# Fitting a nanobody to a MarR family regulator

How does a binder grip a surface that is oily in one place, acidic in another and short of side chains in between? That is the problem on this mostly helical site of a MarR family winged helix-turn-helix transcriptional regulator from Negativicutes. Nonpolar groups need close packing, while carboxylates are costly to bury without polar partners.

Target sequence: MQTNESILSKCMFFTSNRLSNILRRKAEESFHPLGIGVPYVYLLIVVNQHDGISQADLCEKLDIAPSTCTRFVDRLVKQGILRREHEWKTAHVFLTEQGRETCDGIDGCIENLLASVRCVLGEEKMNHLSKEMWDACEELSHRQ

Starting nanobody: EVQLVESGGGLVQAGGSLRLSCVASGIKSRKINIAWYRQPPGNERDWVATIIGGRKYYADSVKGRFTVSRDNAKNTLYLQMNSLEPEDTATYYCWDLKNNIWGQGTLVTVSS

Folding the sequences together gives this model.
Amino acid sequence: MQTNESILSKCMFFTSNRLSNILRRKAEESFHPLGIGVPYVYLLIVVNQHDGISQADLCEKLDIAPSTCTRFVDRLVKQGILRREHEWKTAHVFLTEQGRETCDGIDGCIENLLASVRCVLGEEKMNHLSKEMWDACEELSHRQ
Amino acid sequence: EVQLVESGGGLVQAGGSLRLSCVASGIKSRKINIAWYRQPPGNERDWVATIIGGRKYYADSVKGRFTVSRDNAKNTLYLQMNSLEPEDTATYYCWDLKNNIWGQGTLVTVSS
């Protein structure tokens, strides 16, 4: 009997990657109304929590290359969502009023995404998986 | 307390136009961050257009034919639909992104 599908379902790398790809597609649909891509949503969540964050700290929190962070911030500044203030060798990133309105929309989009997952998996299963995945991330990252 | 009411749906021939309205009530200090969605018969709800932060966004299938606008004094969002096609037949909903509130919908039927 073929067990290749069984191997794929038993390896956390493959199952988590497959789930992540499925959830990413759902997230992209949920954030369509914002007019920005999913990576920008994550950046905006961080800036919303830490208005005036240095670009260096933002890059660190997002775990992305500095050049990528600069490109993302530049795009959002051009769109009027963020503004930058320079202080000698550092740049600080702030939400504009349009940026705050976009962040308000992020909450609704996240709730809509969660509702779509809940509709398919049920609330108990969704919450259980989320909890177990979070705990696994904490455990695995502490052993590096 | 927060309510969204859509209106302006109806039957229209292909090539025709309709203007939908979404009236918001119970919203204080309103900058309208509203999206239009549509649900074709027997299909999932699809995003159509959004006004957020002074910006307007459109799904590829409606660009150039649909225009979203707003009147903050009336707490009303408009969807102007031109050059309507039979595939535009759907129930149209407005959605308040911040409060995650949906309207009841207004039916648009485009006949060939």

Nothing here is measured: every structure and every effect on binding comes from a model. Numbering runs sequentially along each chain, without an antibody scheme. Each variant makes replacements in the incumbent, the best nanobody so far, and is compared with it.

## G53A

If the incumbent acquires G53A in CDR2, which way does predicted binding move?

Result: Probably nowhere, so the incumbent stays. Gly53 hydrogen-bonds through its backbone to the target's Gln98 and Glu101. Alanine instead packs against Gln98, while the binder's Ile52 loses Glu101 and Thr102. The new packing may offset these losses.

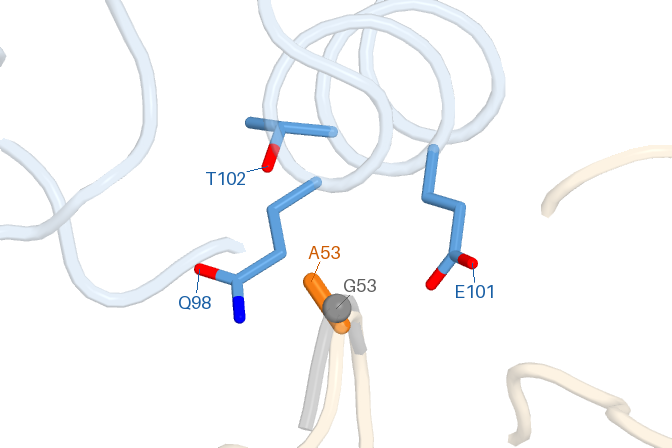
G53A near the target's Gln98, Glu101 and Thr102, with the old side chain gray, the new one orange and target residues blue. These views use one predicted model apiece and draw its polar contacts as dashes; only those that persist from model to model count as bonds in the text.

## S29E

Is the S29E variant predicted to be a stronger binder?

Result: No, equivalent, and it is not kept. Neither serine nor glutamate at this CDR1 position touches the target steadily, so the added charge probably faces solvent.

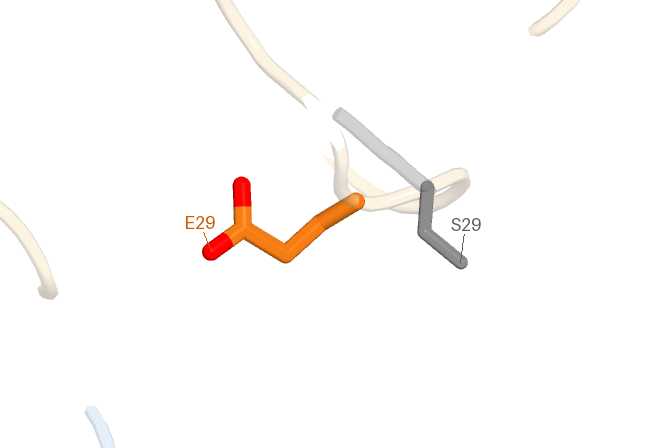
S29E, with no target residue near enough to draw.

## W95M and K98L

What is the expected outcome of W95M with K98L, both in CDR3?

Result: Binding is likely much impaired, and the pair is dropped. Trp95 lies against the target's Gly108, Cys109 and Asn112, and Lys98 forms a salt bridge with its Asp104. The variant has no reliable modelled pose. A broad ring and a positive charge vanish together, so neither can be singled out.

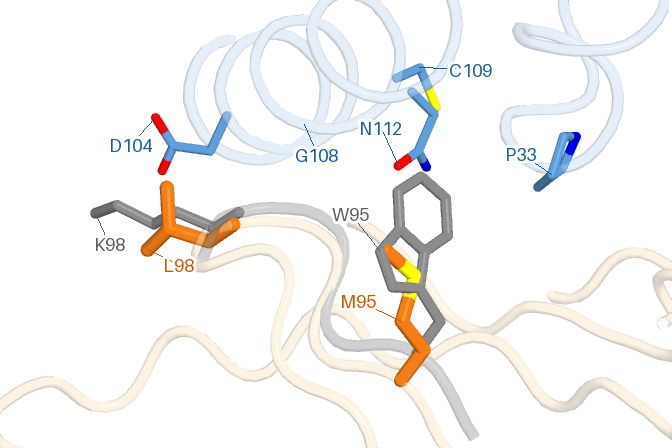
W95M and K98L beside the target's Asp104, Gly108, Cys109 and Asn112.

## Y57I

Would ordering Y57I, in CDR2, give me a better binder?

Result: Yes, by prediction, and it becomes the incumbent. Like tyrosine, isoleucine rests on the target's Leu34 and Gly35. The binder's Arg55 gains packing against Gln98, and its Lys31 loses packing against Glu101. A smaller side chain may let CDR2 settle more comfortably.

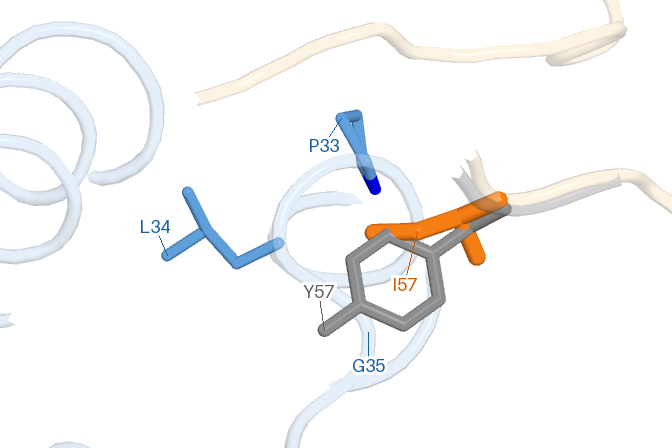
Y57I beside the target's Pro33, Leu34 and Gly35.

## R55P

With R55P in CDR2, where does modelled binding go?

Result: Downward, most likely, so Arg55 stays. Arginine hydrogen-bonds to the target's Leu34 backbone and Thr102, and packs against Gln98. Proline keeps only the packing. It cannot donate hydrogen bonds, which plausibly explains the drop.

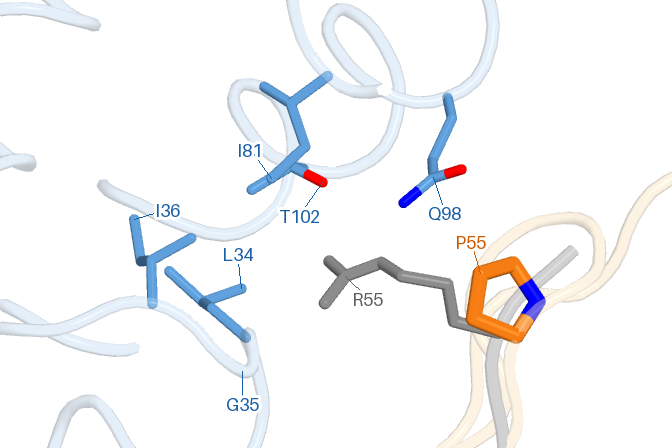
R55P among the target's Leu34, Gly35, Ile81, Gln98 and Thr102.

## A35V

Does A35V, in CDR1, make a stronger binder in the model?

Result: No, a weaker one, and it is discarded. The binder's Ala35 grazes the target's Pro33, and valine packs against it. But Arg55 loses the target's Gln98, Trp95 its Cys109 and Asn100 its Glu111. The extra bulk may nudge the partners out of register.

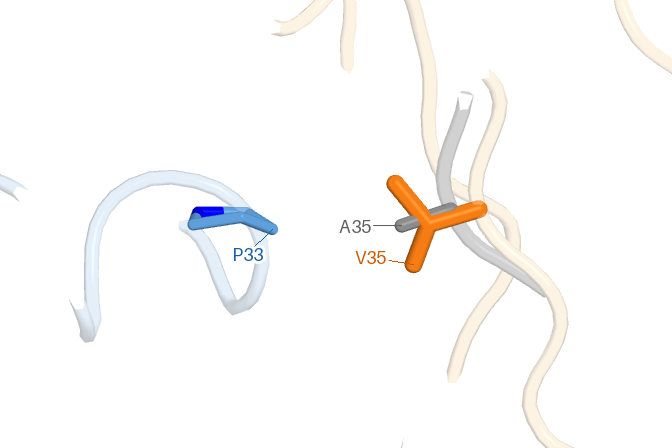
A35V next to the target's Pro33.

## L97P

How is L97P, in CDR3, expected to compare with the incumbent?

Result: Likely comparable, so Leu97 remains. Both residues cover the target's Gly105, suggesting that either nonpolar shape will do. Arg55 and Asn100 shed their packing on the target's Gln98 and Glu111 at no evident cost.

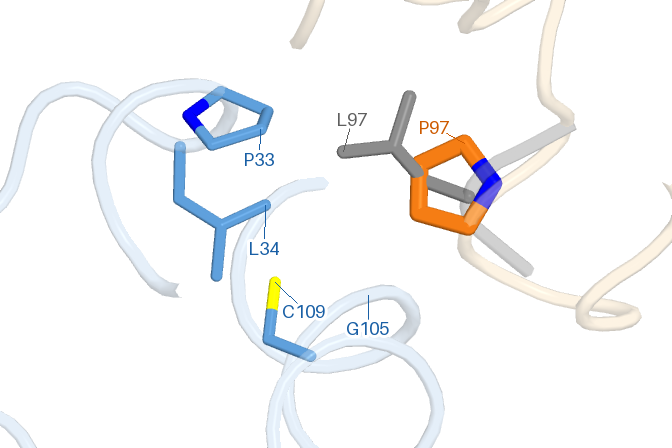
L97P near the target's Gly105 and Cys109.

## R30K and K31R

Would ordering R30K with K31R, in CDR1, buy a better binder?

Result: Yes, a better one is predicted, and both replacements carry forward. Arg30 has no steady contact, whereas lysine brushes the target's Glu97. Lys31's salt bridge to Glu101 gives way to a light touch from arginine.

In CDR2, Ile52 and Gly54 gain backbone hydrogen bonds to the target's Gln98, and Arg55 bonds to the Gly35 backbone, though bonds to Glu101 and Thr102 disappear. Charge is unchanged, so the benefit may come from this reseating. Neither replacement is tested alone.

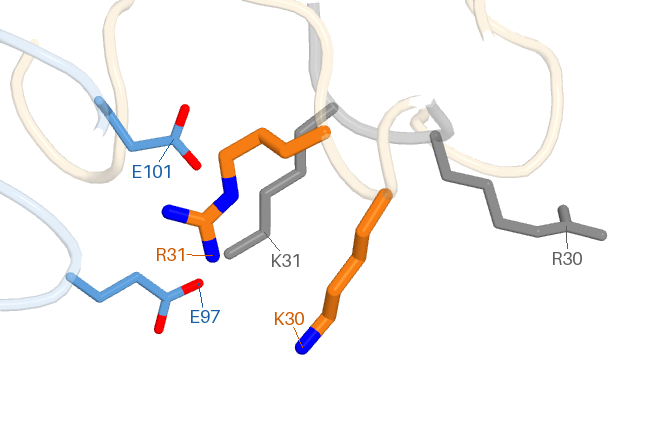
R30K and K31R beside the target's Glu97 and Glu101.

## N33K and I52T

If the incumbent takes on N33K in CDR1 and I52T in CDR2, which way does predicted binding move?

Result: Sharply downward, so neither is kept. Asn33 hydrogen-bonds to the target's Glu101, while lysine merely packs there. Ile52 packs on Glu101 and bonds through its backbone to Gln98, while threonine only skims Glu101. Either could be responsible, but a nearby positive charge evidently does not guarantee a salt bridge.

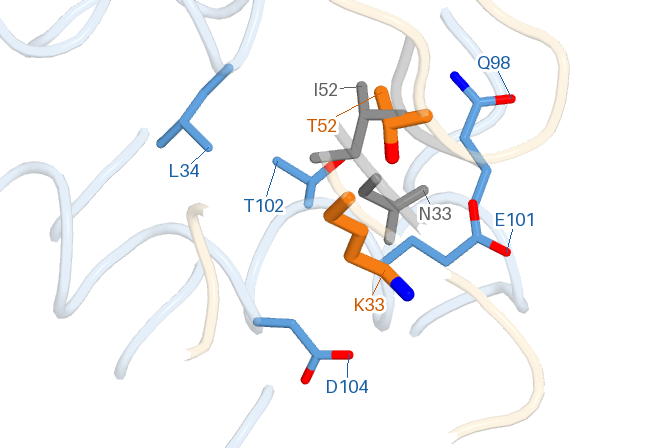
N33K and I52T near the target's Gln98, Glu101 and Thr102.

## N100L

Is N100L, in CDR3, a stronger binder by prediction?

Result: No, far weaker, and Asn100 stays. Both side chains lie on the target's Gly108, yet with leucine CDR2 loses hydrogen bonds to Gln98 and Gly35. Leucine may suit the nearby acids poorly, though its own contacts do not explain so large a fall.

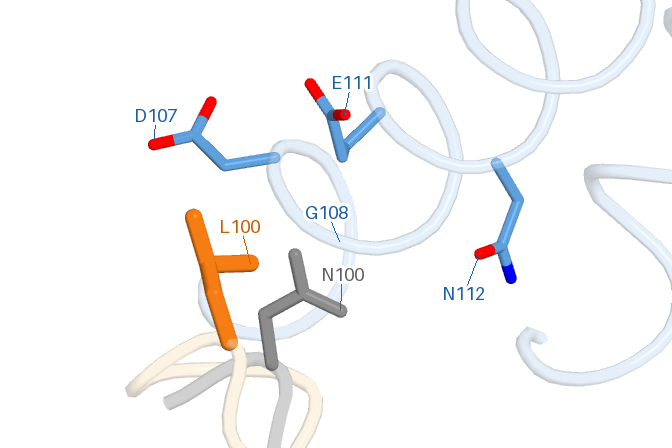
N100L near the target's Asp107, Gly108, Glu111 and Asn112.

## I57T and N100R

What binding outcome is expected from I57T with N100R?

Result: Likely comparable, leaving the incumbent in place. Threonine keeps isoleucine's contact with the target's Gly35, and arginine keeps asparagine's with Gly108, while Trp95 loses Asn112. Position 100 may tolerate bulk if it is polar, although the replacements could be masking each other.

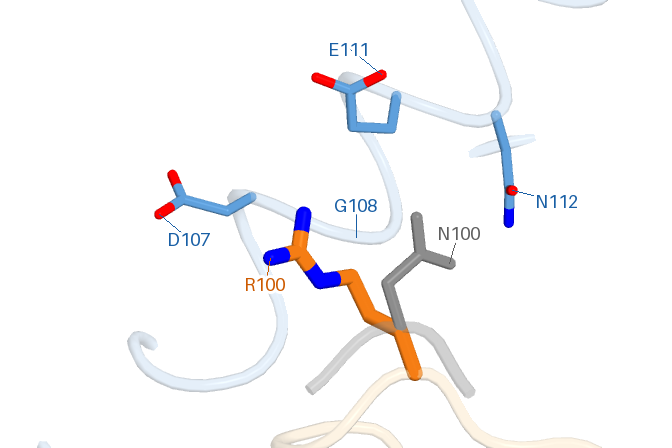
N100R near the target's Asp107, Gly108, Glu111 and Asn112.

## W95T

Would I get a better binder by ordering W95T?

Result: No, the prediction is a worse one, so Trp95 stays. Tryptophan spans the target's Pro33, Gly108, Cys109 and Asn112, whereas threonine holds no lasting contact. A new salt bridge from Arg31 to the target's Asp104 does not compensate. This shallow patch seems to need a broad side chain.

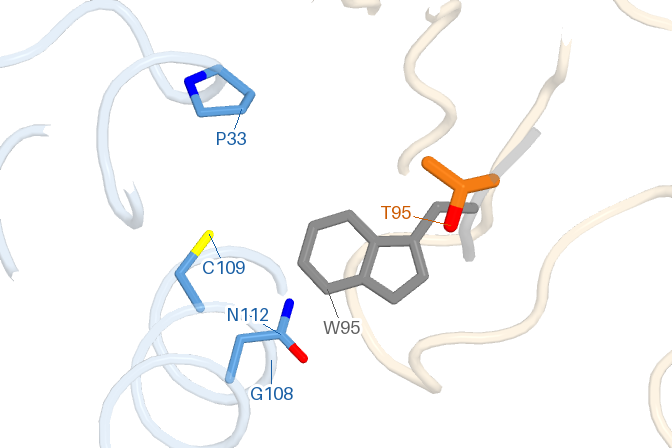
W95T facing the target's Pro33, Gly108, Cys109 and Asn112.

## G53D and W95F

Given G53D and W95F together, where does modelled binding head?

Result: Steeply downward, and the pair is set aside. Gly53 lightly touches the target's Gln98 and Glu101, and aspartate packs on Gln98, bringing negative charge near the glutamates. Phenylalanine retains tryptophan's contacts with Gly108 and Asn112 but misses Pro33 and Cys109. Repulsion, reduced coverage or both could be at work.

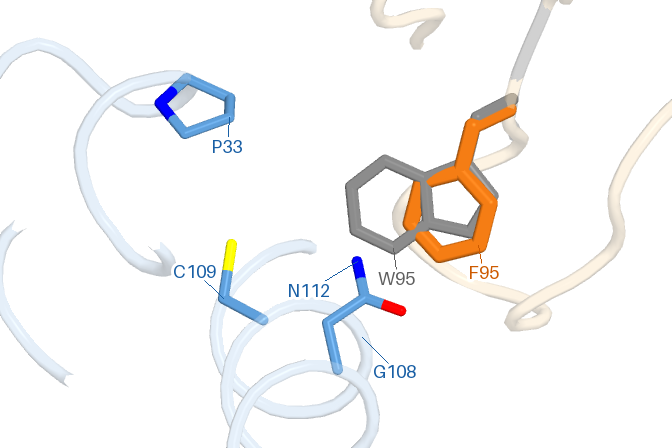
W95F facing the target's Pro33, Gly108, Cys109 and Asn112.

## G53H and G54D

Is the variant with G53H and G54D computed to bind more strongly?

Result: Yes, and it takes over as incumbent. Where Gly53 makes only glancing contact, histidine packs against the target's Glu97, Gln98 and Glu101. Aspartate gives up Gly54's backbone bond to Gln98 and scarcely reaches it. Arg31 gains a salt bridge to Glu97, while Lys98 loses its bridge to Asp104. The histidine's packing is a plausible source of the gain, but it is never isolated.

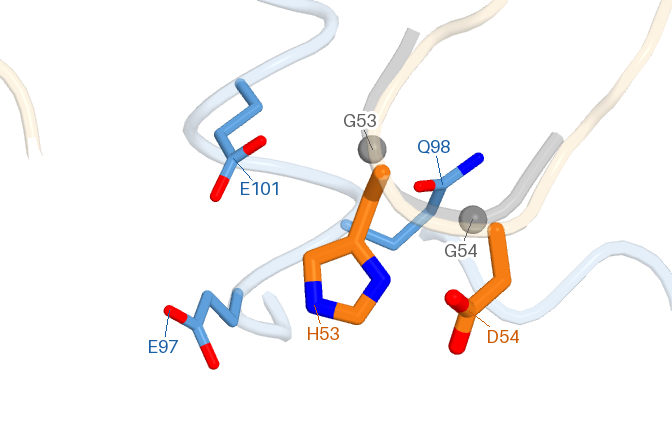
G53H and G54D beside the target's Glu97, Gln98 and Glu101.

## T50G

What is the forecast for T50G, in CDR2?

Result: Binding is likely impaired, so Thr50 is retained. Threonine both packs on the target's Pro33 and hydrogen-bonds to its backbone. Glycine does neither, which probably outweighs a new bond from His53 to the target's Glu101.

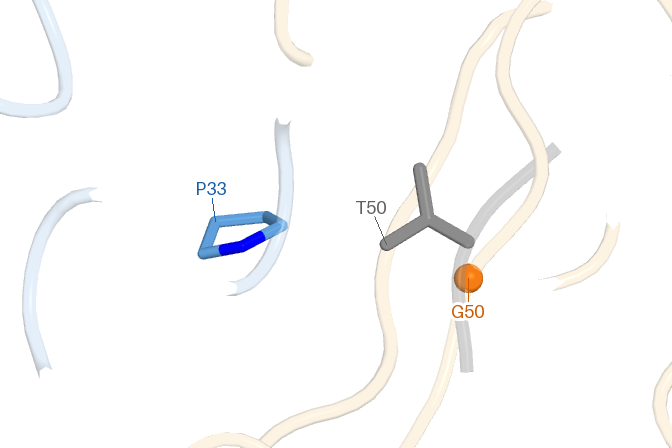
T50G next to the target's Pro33.

## What this target wants

The best design carries R30K, K31R, G53H, G54D and Y57I. It has a confidently modelled interface and is predicted to bind far better than the start.

Final nanobody: EVQLVESGGGLVQAGGSLRLSCVASGIKSKRINIAWYRQPPGNERDWVATIIHDRKIYADSVKGRFTVSRDNAKNTLYLQMNSLEPEDTATYYCWDLKNNIWGQGTLVTVSS

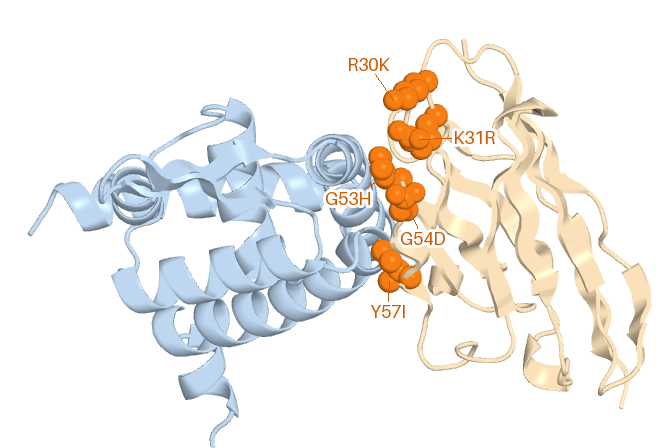
The final complex, with the target pale blue, the binder pale orange and side chains that differ from the start as orange spheres.

Around the target's Pro33 to Gly35, the predictions favor snug packing with hydrogen bonds to the backbone. The binder's Trp47 and Thr50 hold Pro33, Arg55 donates bonds, and a compact Ile57 covers Gly35. Trp95 supplies the broad ring reaching from Pro33 to Gly108 and Cys109, with nonpolar Leu97 and polar Asn100 alongside.

At the target's Glu97, Gln98 and Glu101, they favor positive Lys30 and Arg31, hydrogen-bonding Asn33, and packing from Ile52 and His53, although support for these comes from paired replacements and modelled contacts.

They disfavor shrinking the binder's Trp95 or Thr50, enlarging Ala35, and putting proline at 55 or leucine at 100. Lys33 with Thr52 and Asp53 with Phe95 also fare poorly as pairs.